# Antibody changes against endoribonuclease YbeY

Target, endoribonuclease YbeY from the Parcubacteria group: MLTIDLSGRPPRGVTADSMQKLTVAAFRMAGGIGDVHVTFSVVDDRTMMGLNFRHRGVKGTTDVLSFAYGTDKDGWPEPDRDGSHKLLGEIVISRPQVSRQAKKIGRTVADEFSVMVVHGVLHLMGYDHATRWQEDEMFGLQHEILMSQRIIFHP

Starting antibody Fv, with heavy and light chains each numbered sequentially: VH: EVQLVESGGGLVQPGGSLRLSCAASGFTFGLAYMHWVRQAPGKGLEWVAYIRVSDGDTYYADSVKGRFTISADTSKNTAYLQMNSLRAEDTAVYYCARAGLVFYRGVPPLQVLVYWGQGTLVTVSS VL: DIQMTQSPSSLSASVGDRVTITCRASQSIYDYLAWYQQKPGKAPKLLIYSASELYSGVPSRFSGSRSGTDFTLTISSLQPEDFATYYCQQYSSIPLTFGQGTKVEIK

Backbone model:
């Protein structure tokens, strides 16, 4: 069974249970098998700006950062055991950035946050946006996953 | 539900060519790792090739390298195996398969063959 | 290339028997080994991955274990539907390689 840890407060309408279901759907629909663990941290812009700068060298905030298991990063816990913990990785989401994005595109904050959860999971699985083609396929998969969990996208 | 349907098998003379198709449904094809595995009559399984559909990276067994080409067309949700310079030892049932991804600490995703098609027979004979 | 040596090549057993099939890798593959079942005229089906993890929907009478480079598939109580050929397969590195197969025949 896939499990998650959650620190920080997700927006109204998003629960640890709903994030768990989204994470399972994303992992399975993207071809993942077996049991894995995902850690989520919901943070403010200041925290995100610090992480974004420290790990990517980019000034400013962003909506989501993903850190695959086994990455040598300051401030991240490292599992003590090979393979035994099955940690997929860590996903950090800026609640304020997600709120601003939701308002800009006319989506609820809960729905936009759910998009970030799915996006983060796919990123941990190696579905990066290295090309525009990959980005389009990834967005299509995100849409399918969200619809499967009754999260409605408005055009 | 995941479905993989192979087609294009048949009888071909040594030195000839044949193209196999694997029509896929029930998953996001553009992000899949697609494989071909073959089985000679009365023999075991032999991995042939895979393609990472997302970026087109391909990998081949030494026995087919230079003669076979795996490809994918995302507009048709179909993977292909172009087989050239066919030999008698290429006679086999050819299966397409979609990988499931298994994740381990500090290791890129590893691939296990979870979904298989029904297979298509290729006979290379004079 | 990693060679997978599977034994026995065939065996006969009665319903209810405990059946053990072994597979040896020519080098370390950690736990990156899968077991497949194949019935005549059908595609293989995944039974076990990660040496010992049961794939979804597979009956609990199937189990896998590892000792170094030696891997074992066990059927604790053989059933009539378990008549099939079984393959191990390493997925530690490309090329992916299979054992030669073990045909299990029901007496």

All structures and binding effects here were computed, and none has been tested experimentally.

## Step 1: heavy G30E + heavy L101F

In the starting design, the first incumbent, heavy Gly30 grazed target Trp133 and Glu137. Heavy Leu101, in CDR-H3, rested on target Gly31 and formed backbone hydrogen bonds with Gly31 and Ile33.

The variant was predicted to bind worse and was dropped. It had no reliable placement on the target. The new glutamate may have repelled target Glu137, or the phenyl ring may have disturbed the backbone pairing.

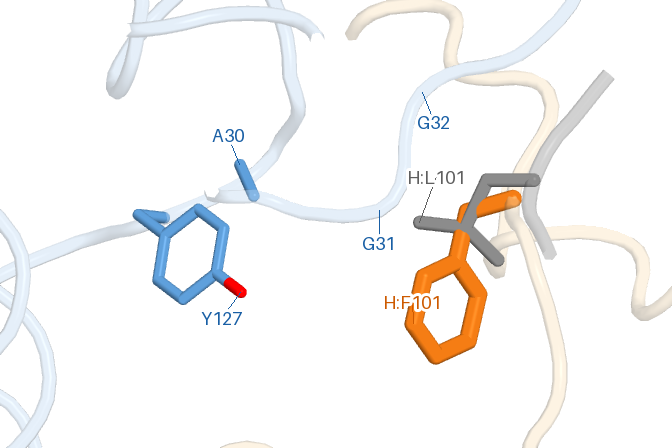
Heavy L101F near target Gly31 and Tyr127, with the old side chain gray, the new one orange and target residues blue. Throughout, dashed lines are the polar contacts of just the one model drawn; the text goes by what most predictions agree on, which may be fewer bonds.

## Step 2: heavy V102T + light Y49R

Heavy Val102 and the framework residue light Tyr49 both lay against target Ile33. The tyrosine also touched target Gly34 and hydrogen-bonded to its backbone.

Predicted affinity fell sharply, so the incumbent stayed. No trustworthy complex emerged, but both changes brought polarity to a hydrophobic contact, which probably suited the isoleucine poorly.

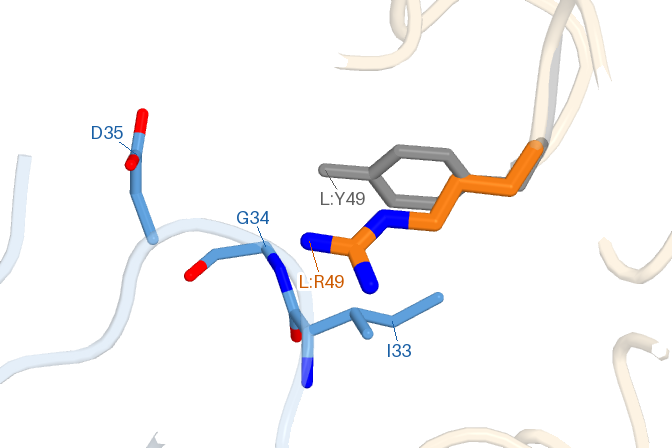
Light Y49R near target Ile33 and Gly34, overlaid on the earlier design's pose.

## Step 3: heavy L101S + heavy R105L

Heavy Leu101 paired with the target's Gly31–Ile33 backbone. Further along CDR-H3, heavy Arg105 leaned on and hydrogen-bonded to target Tyr69, and formed a salt bridge with target Glu78.

Computed binding went down steeply, and the pair was discarded. Its orientation was uncertain. Serine may have supported the loop less well, and leucine could not reproduce the arginine's polar bonds.

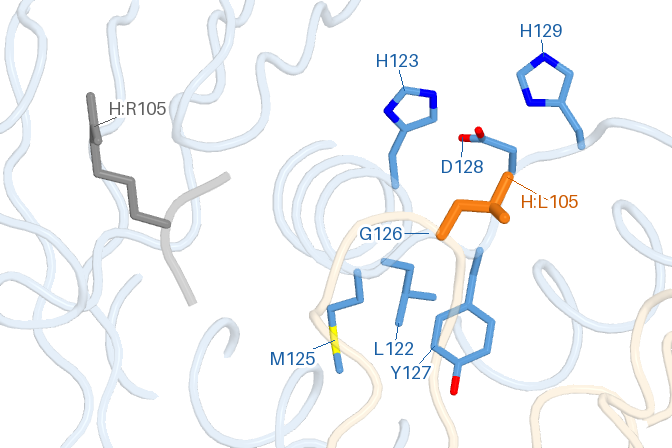
Heavy R105L near target Met125, Gly126 and Tyr127, superimposed on the earlier pose.

## Step 4: light Y49S

Light Tyr49, which covered target Ile33 and Gly34, was this time changed alone.

The change was predicted to be severely damaging and was not kept. No dependable binding geometry was found. Serine retained a hydroxyl but lacked the ring's reach and surface. With arginine also faring badly in step 2, the aromatic ring seemed important.

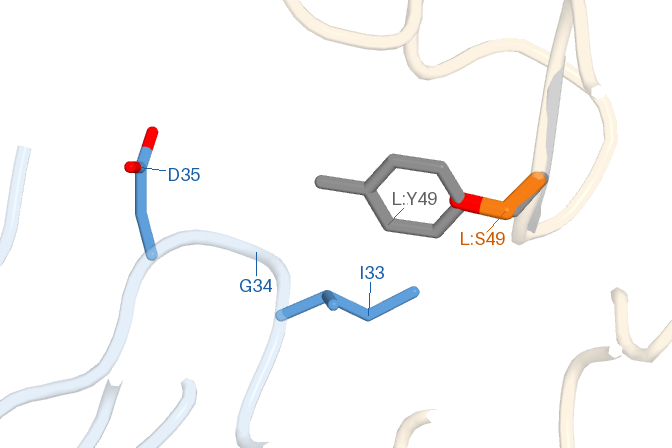
Light Y49S beside target Ile33 and Gly34, placed on the earlier pose.

## Step 5: heavy F103R + heavy R105V

Heavy Phe103 nestled among target Phe27, Leu88 and Met125, while heavy Arg105 engaged target Tyr69 and Glu78.

This variant was predicted to bind far worse, leaving the incumbent in place. It could not be positioned with confidence. Putting a charge into a hydrophobic pocket was a likely cost, although the loss of heavy Arg105 may have contributed.

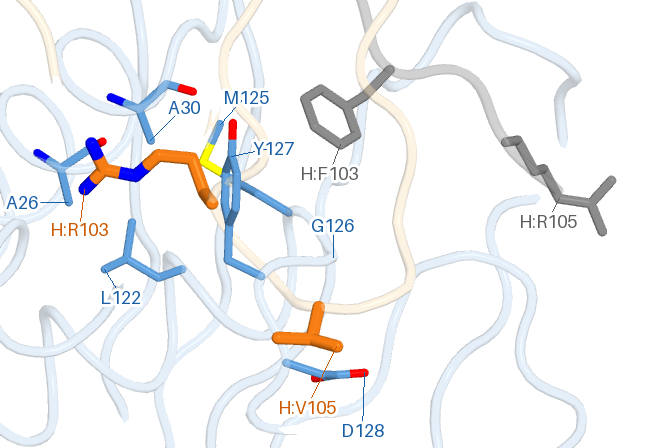
Heavy F103R + heavy R105V near target Ala30, Met125 and Tyr127, overlaid on the earlier pose.

## Step 6: heavy L31P + heavy F103Y

Heavy Leu31, in CDR-H1, touched target Tyr127, Glu137 and Leu141, and its backbone hydrogen-bonded to Tyr127. Heavy Phe103 occupied the target's hydrophobic pocket.

A large drop in predicted affinity ruled the pair out. The modeled complex was unreliable. Proline, which has no backbone NH and restricts the chain, may have distorted CDR-H1, and the tyrosine hydroxyl may have lacked a partner in the pocket.

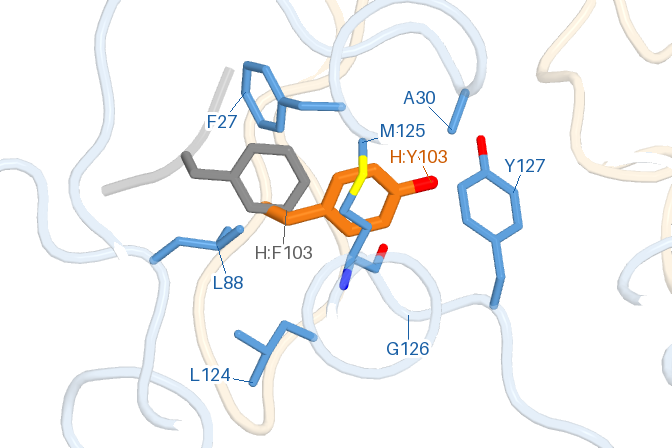
Heavy F103Y among target Phe27, Leu88 and Met125, superimposed on the earlier pose.

## Step 7: heavy S54W

Heavy Ser54, in CDR-H2, touched only target Gln134.

Predicted affinity rose, and the variant became the incumbent. The tryptophan lay against both target Trp133 and Gln134. Its broad ring probably covered helix surface that serine could not reach, outweighing a lost hydrogen bond between heavy Thr28 and target Glu144.

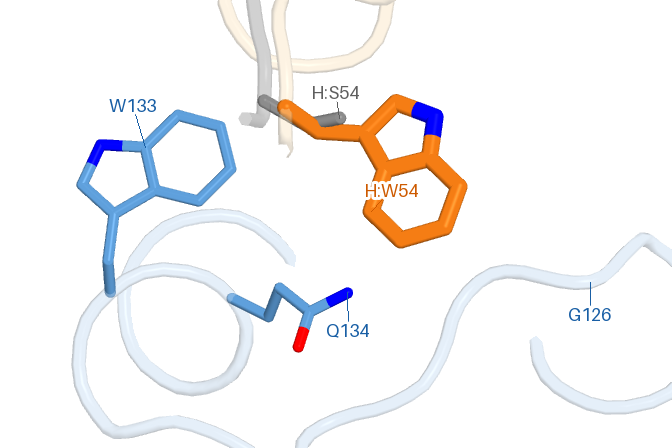
Heavy S54W beside target Trp133 and Gln134.

## Step 8: light D31N

Light Asp31, in CDR-L1, made glancing contact with target Arg81.

Computed binding went down, so the aspartate stayed. The asparagine brushed target Pro79 instead. Elsewhere, heavy Thr28 gained contact with target Leu141 and heavy Leu31 lost target Glu137. Because the two side chains are similar in size, the likely cause was the loss of negative charge near the arginine.

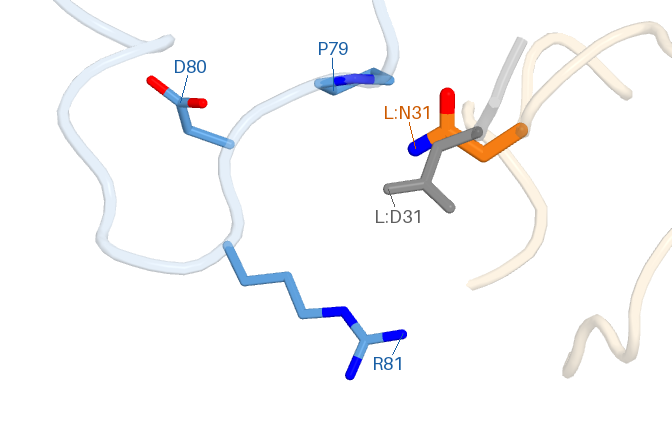
Light D31N near target Pro79 and Arg81.

## Step 9: heavy V107F + light Y30M

Heavy Val107 sat against target Trp76, and light Tyr30 against target Pro79.

The pair was predicted to be highly damaging and was set aside. Without a credible bound structure, the cause stayed unclear. Phenylalanine may have been too bulky for CDR-H3, or methionine a poor substitute for a flat ring against the proline.

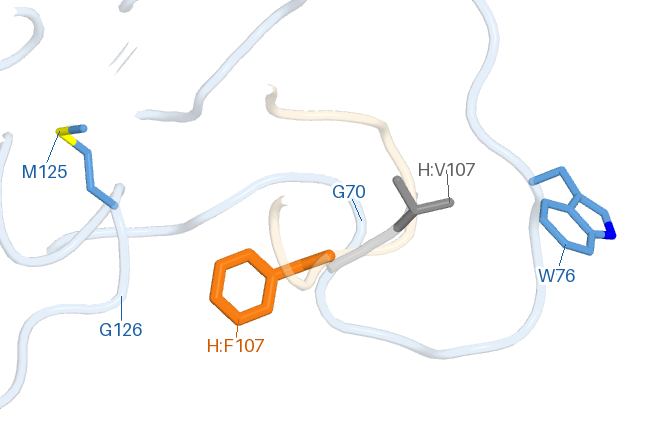
Heavy V107F near target Gly70 and Trp76.

## Step 10: heavy L31F + heavy G100A

Heavy Leu31 touched target Tyr127 and Glu137 and retained its backbone hydrogen bond to Tyr127. Heavy Gly100 only skimmed target Gly31 and Ile33.

The variant was predicted to bind better, and both changes entered the incumbent. Heavy Phe31 kept the leucine's contacts and also reached target Leu141. Heavy Ala100 settled against target Ile33, which heavy Val114 no longer touched. Heavy Trp54 gained contact with target Asp128, a hydrogen bond to that residue's backbone, and another from its own backbone to target Gln134. Fuller hydrophobic packing was a plausible explanation, though neither change could be credited separately.

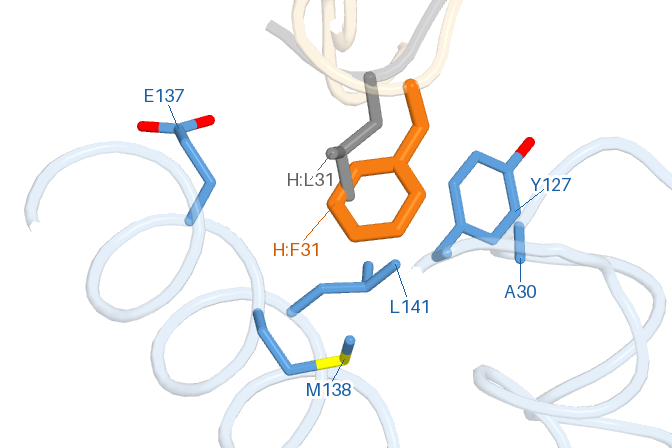
Heavy L31F among target Tyr127, Glu137 and Leu141.

## Step 11: heavy F31Y + heavy R105T

Heavy Phe31 lay against target Tyr127, Glu137 and Leu141. Heavy Arg105 now touched target Pro77 and Leu87 and paired backbone to backbone with target Asp80.

Predicted affinity fell, and the incumbent held. Heavy Tyr31 added contact with target Met138 and hydrogen bonds to the backbone of target Glu137 and Met138. Heavy Thr105 bonded to the backbone of target Leu87, and heavy Thr28 regained its bond to target Glu144. However, heavy Trp54 lost both hydrogen bonds and its contact with target Glu137. The new bonds may not have repaid that disruption.

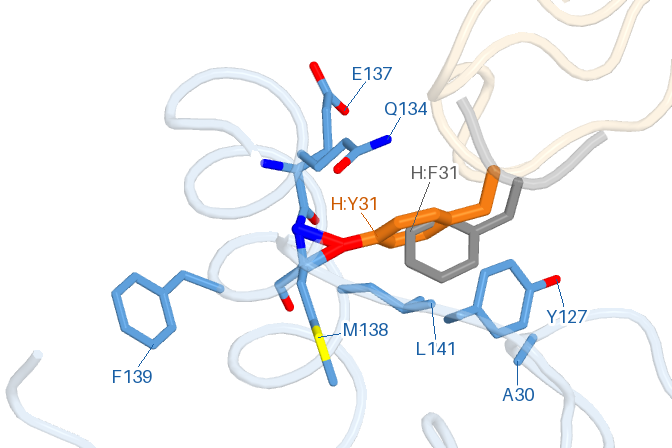
Heavy F31Y near target Tyr127, Glu137 and Met138.

## Step 12: heavy F103W + light Y32W

Heavy Phe103 filled the pocket of target Phe27, Leu88 and Met125. Light Tyr32 lightly touched target Asp80 and Arg81.

Computed binding went down markedly, and neither change was retained. Heavy Trp103 met the same pocket residues, light Trp32 made no lasting contact, and CDR-H3 gained a few contacts while losing target Pro77. These shifts did not explain so large a drop. Still, every variant replacing heavy Phe103 had fared badly, albeit always with a second change, hinting at a pocket selective for both size and polarity.

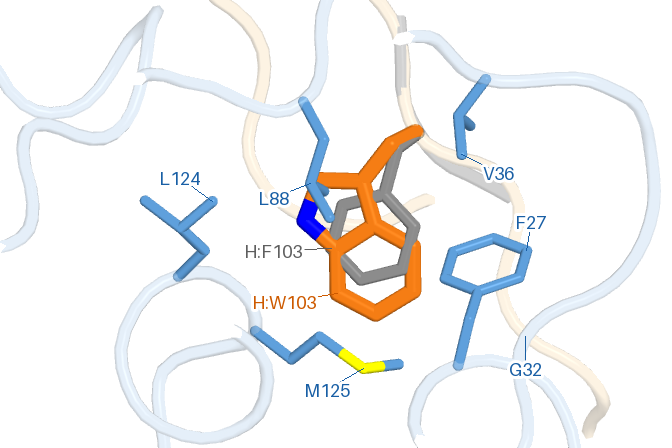
Heavy F103W among target Phe27, Leu88 and Met125.

## Step 13: heavy W54G + heavy Y104S

Heavy Trp54 by now spanned target Tyr127, Asp128, Trp133, Gln134, Glu137 and Met138, hydrogen-bonding to Asp128 and Gln134. Heavy Tyr104 rested on target Gly83 and Lys86.

The variant was predicted to bind much worse and was rejected. It found no well-defined position. Removing the tryptophan's broad surface probably mattered, in keeping with step 7, though the tyrosine was lost too.

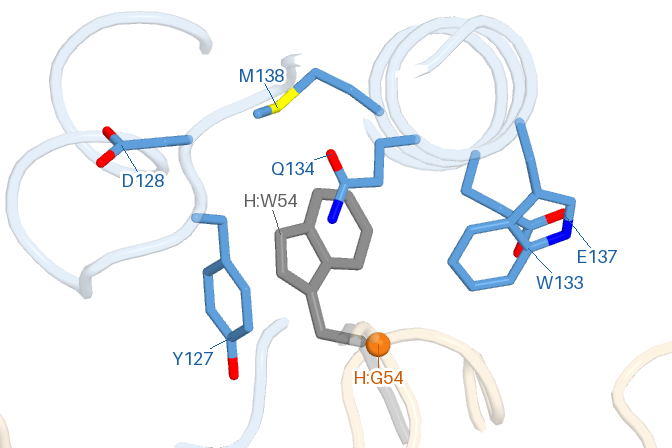
Heavy W54G near target Asp128, Trp133 and Gln134, overlaid on the earlier pose.

## Step 14: heavy R52K + heavy Y104D

Heavy Arg52, in CDR-H2, had no consistent target partner. Heavy Tyr104 touched target Gly83 and Lys86.

Together the changes were predicted to be advantageous, and both joined the incumbent. Heavy Lys52 hydrogen-bonded to the backbone of target Gly126, and heavy Asp104 formed a salt bridge with target Arg81, while heavy Arg105 lost target Pro77. Either new interaction could have driven the gain. The aspartate's charge suited this basic stretch of loop, suggesting that a ring was unnecessary there.

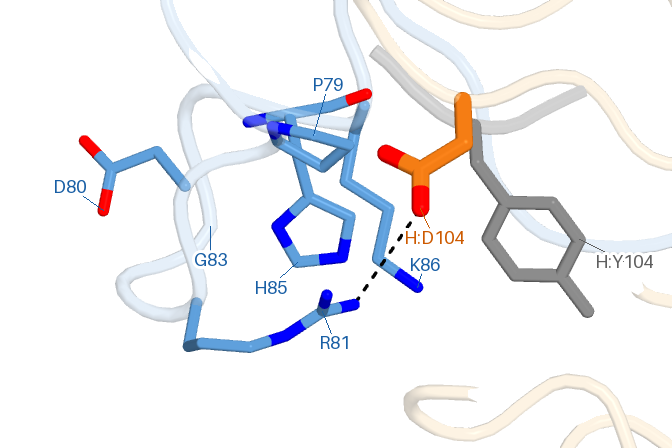
Heavy Y104D near target Arg81 and Lys86.

## Step 15: heavy R105D + light D31N

In this incumbent, heavy Arg105 lay against target Tyr69, and light Asp31 formed a salt bridge with target Arg81.

Predicted affinity fell a long way, and the pair was abandoned. The antibody moved on the target. Heavy Asp105 hydrogen-bonded to the backbone of target Leu87, but light Asn31 held no stable contact. As in step 8, removing the charge beside target Arg81 was a likely cause.

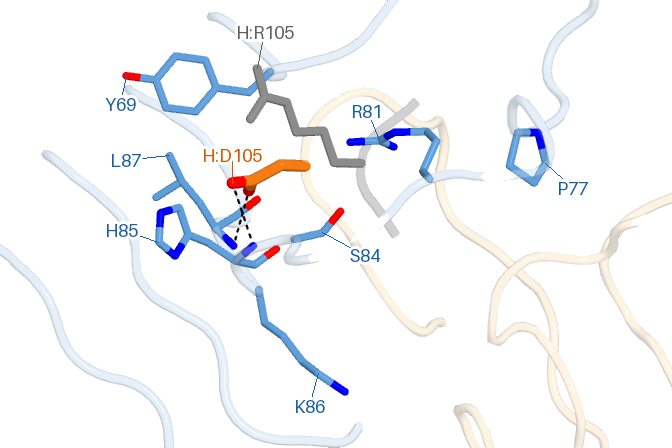
Heavy R105D near target Tyr69 and Leu87.

## Step 16: heavy R105D + heavy V107I

Heavy Arg105 touched target Tyr69, while heavy Val107 only brushed target Gly70 and Pro79.

The pair was predicted to be tolerated, with about the same binding, so the incumbent remained. Heavy Asp105 kept the Tyr69 contact and bonded to the backbone of target Leu87. Heavy Ile107 had no persistent partner, and light Tyr49 recovered its hydrogen bond to target Gly34. The arginine thus seemed dispensable in this background, pointing to light D31N, alone or in combination, as the trouble in step 15.

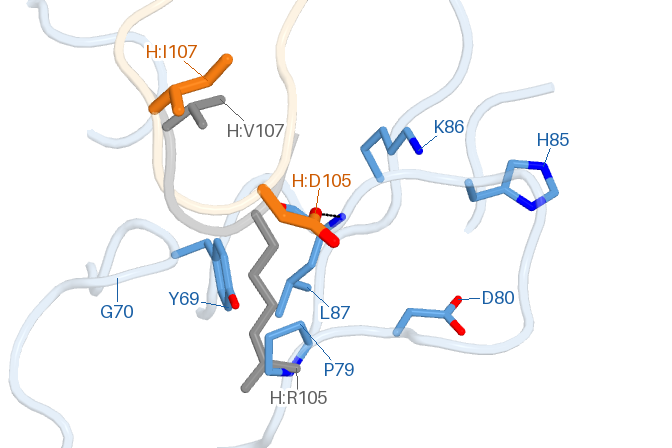
Heavy R105D + heavy V107I near target Tyr69, Pro79 and Leu87.

## Step 17: heavy V107I + light Y30N

Heavy Val107 grazed target Gly70 and Pro79. Light Tyr30 hydrogen-bonded to target Glu78 and lay across target Pro79 and Arg81.

Computed binding was essentially unchanged, and the incumbent was kept. Neither new residue maintained contact with the target. The tyrosine's interactions apparently contributed little here, making heavy V107F the likelier culprit in step 9, although the background had since changed.

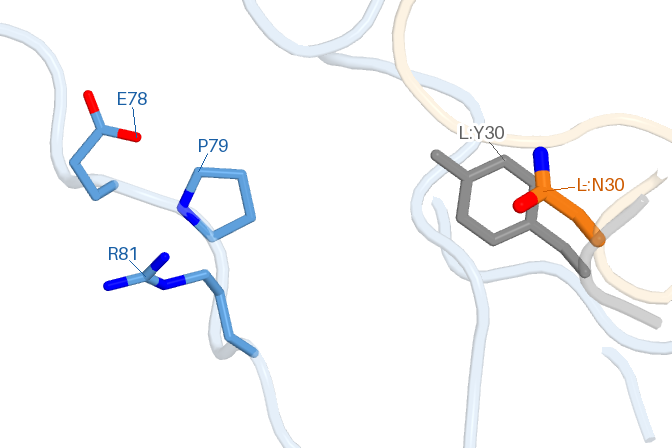
Light Y30N near target Glu78, Pro79 and Arg81.

## The resulting design

The best design came from step 14 and carried heavy L31F + R52K + S54W + G100A + Y104D, with the light chain unchanged. It was predicted to bind far better than the start, with a confidently modeled interface.

Final sequence: VH: EVQLVESGGGLVQPGGSLRLSCAASGFTFGFAYMHWVRQAPGKGLEWVAYIKVWDGDTYYADSVKGRFTISADTSKNTAYLQMNSLRAEDTAVYYCARAALVFDRGVPPLQVLVYWGQGTLVTVSS VL: DIQMTQSPSSLSASVGDRVTITCRASQSIYDYLAWYQQKPGKAPKLLIYSASELYSGVPSRFSGSRSGTDFTLTISSLQPEDFATYYCQQYSSIPLTFGQGTKVEIK

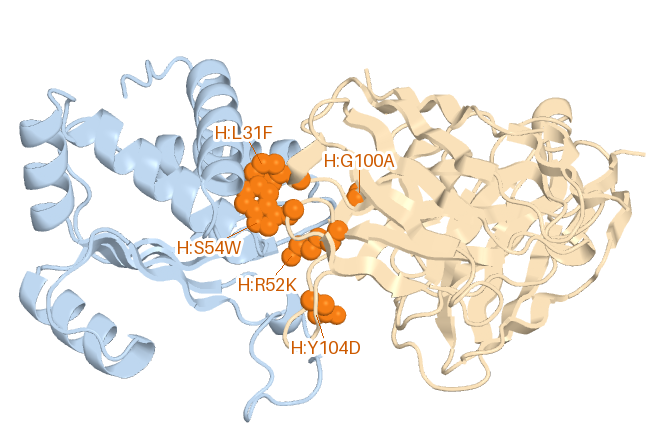
The whole final complex, with the target pale blue, the antibody pale orange and side chains that differ from the start as orange spheres.

## What YbeY wants from a binder

The predictions favored aromatic side chains at four sites: heavy Phe103 in the pocket of target Phe27, Leu88 and Met125; heavy Trp54 across target Trp133 and Gln134; heavy Phe31 against target Tyr127 and Leu141; and light Tyr49 over target Ile33 and Gly34. The designs predicted to bind best also surrounded target Ile33 with heavy Ala100 and Val102 and paired heavy Leu101 with the neighboring target backbone.

Among polar contacts, they favored acidic side chains at heavy 104 and light 31 facing target Arg81, and heavy Lys52 reaching the backbone of target Gly126. Heavy 105, heavy 107 and light 30 accepted some substitutions without a predicted gain.

The predictions argued most directly against shrinking light Tyr49 or neutralizing light Asp31. Paired changes also cautioned against charge, a hydroxyl or extra bulk at heavy 103, proline or tyrosine at heavy 31, replacing heavy Leu101, removing heavy Trp54, and a large ring at heavy 107.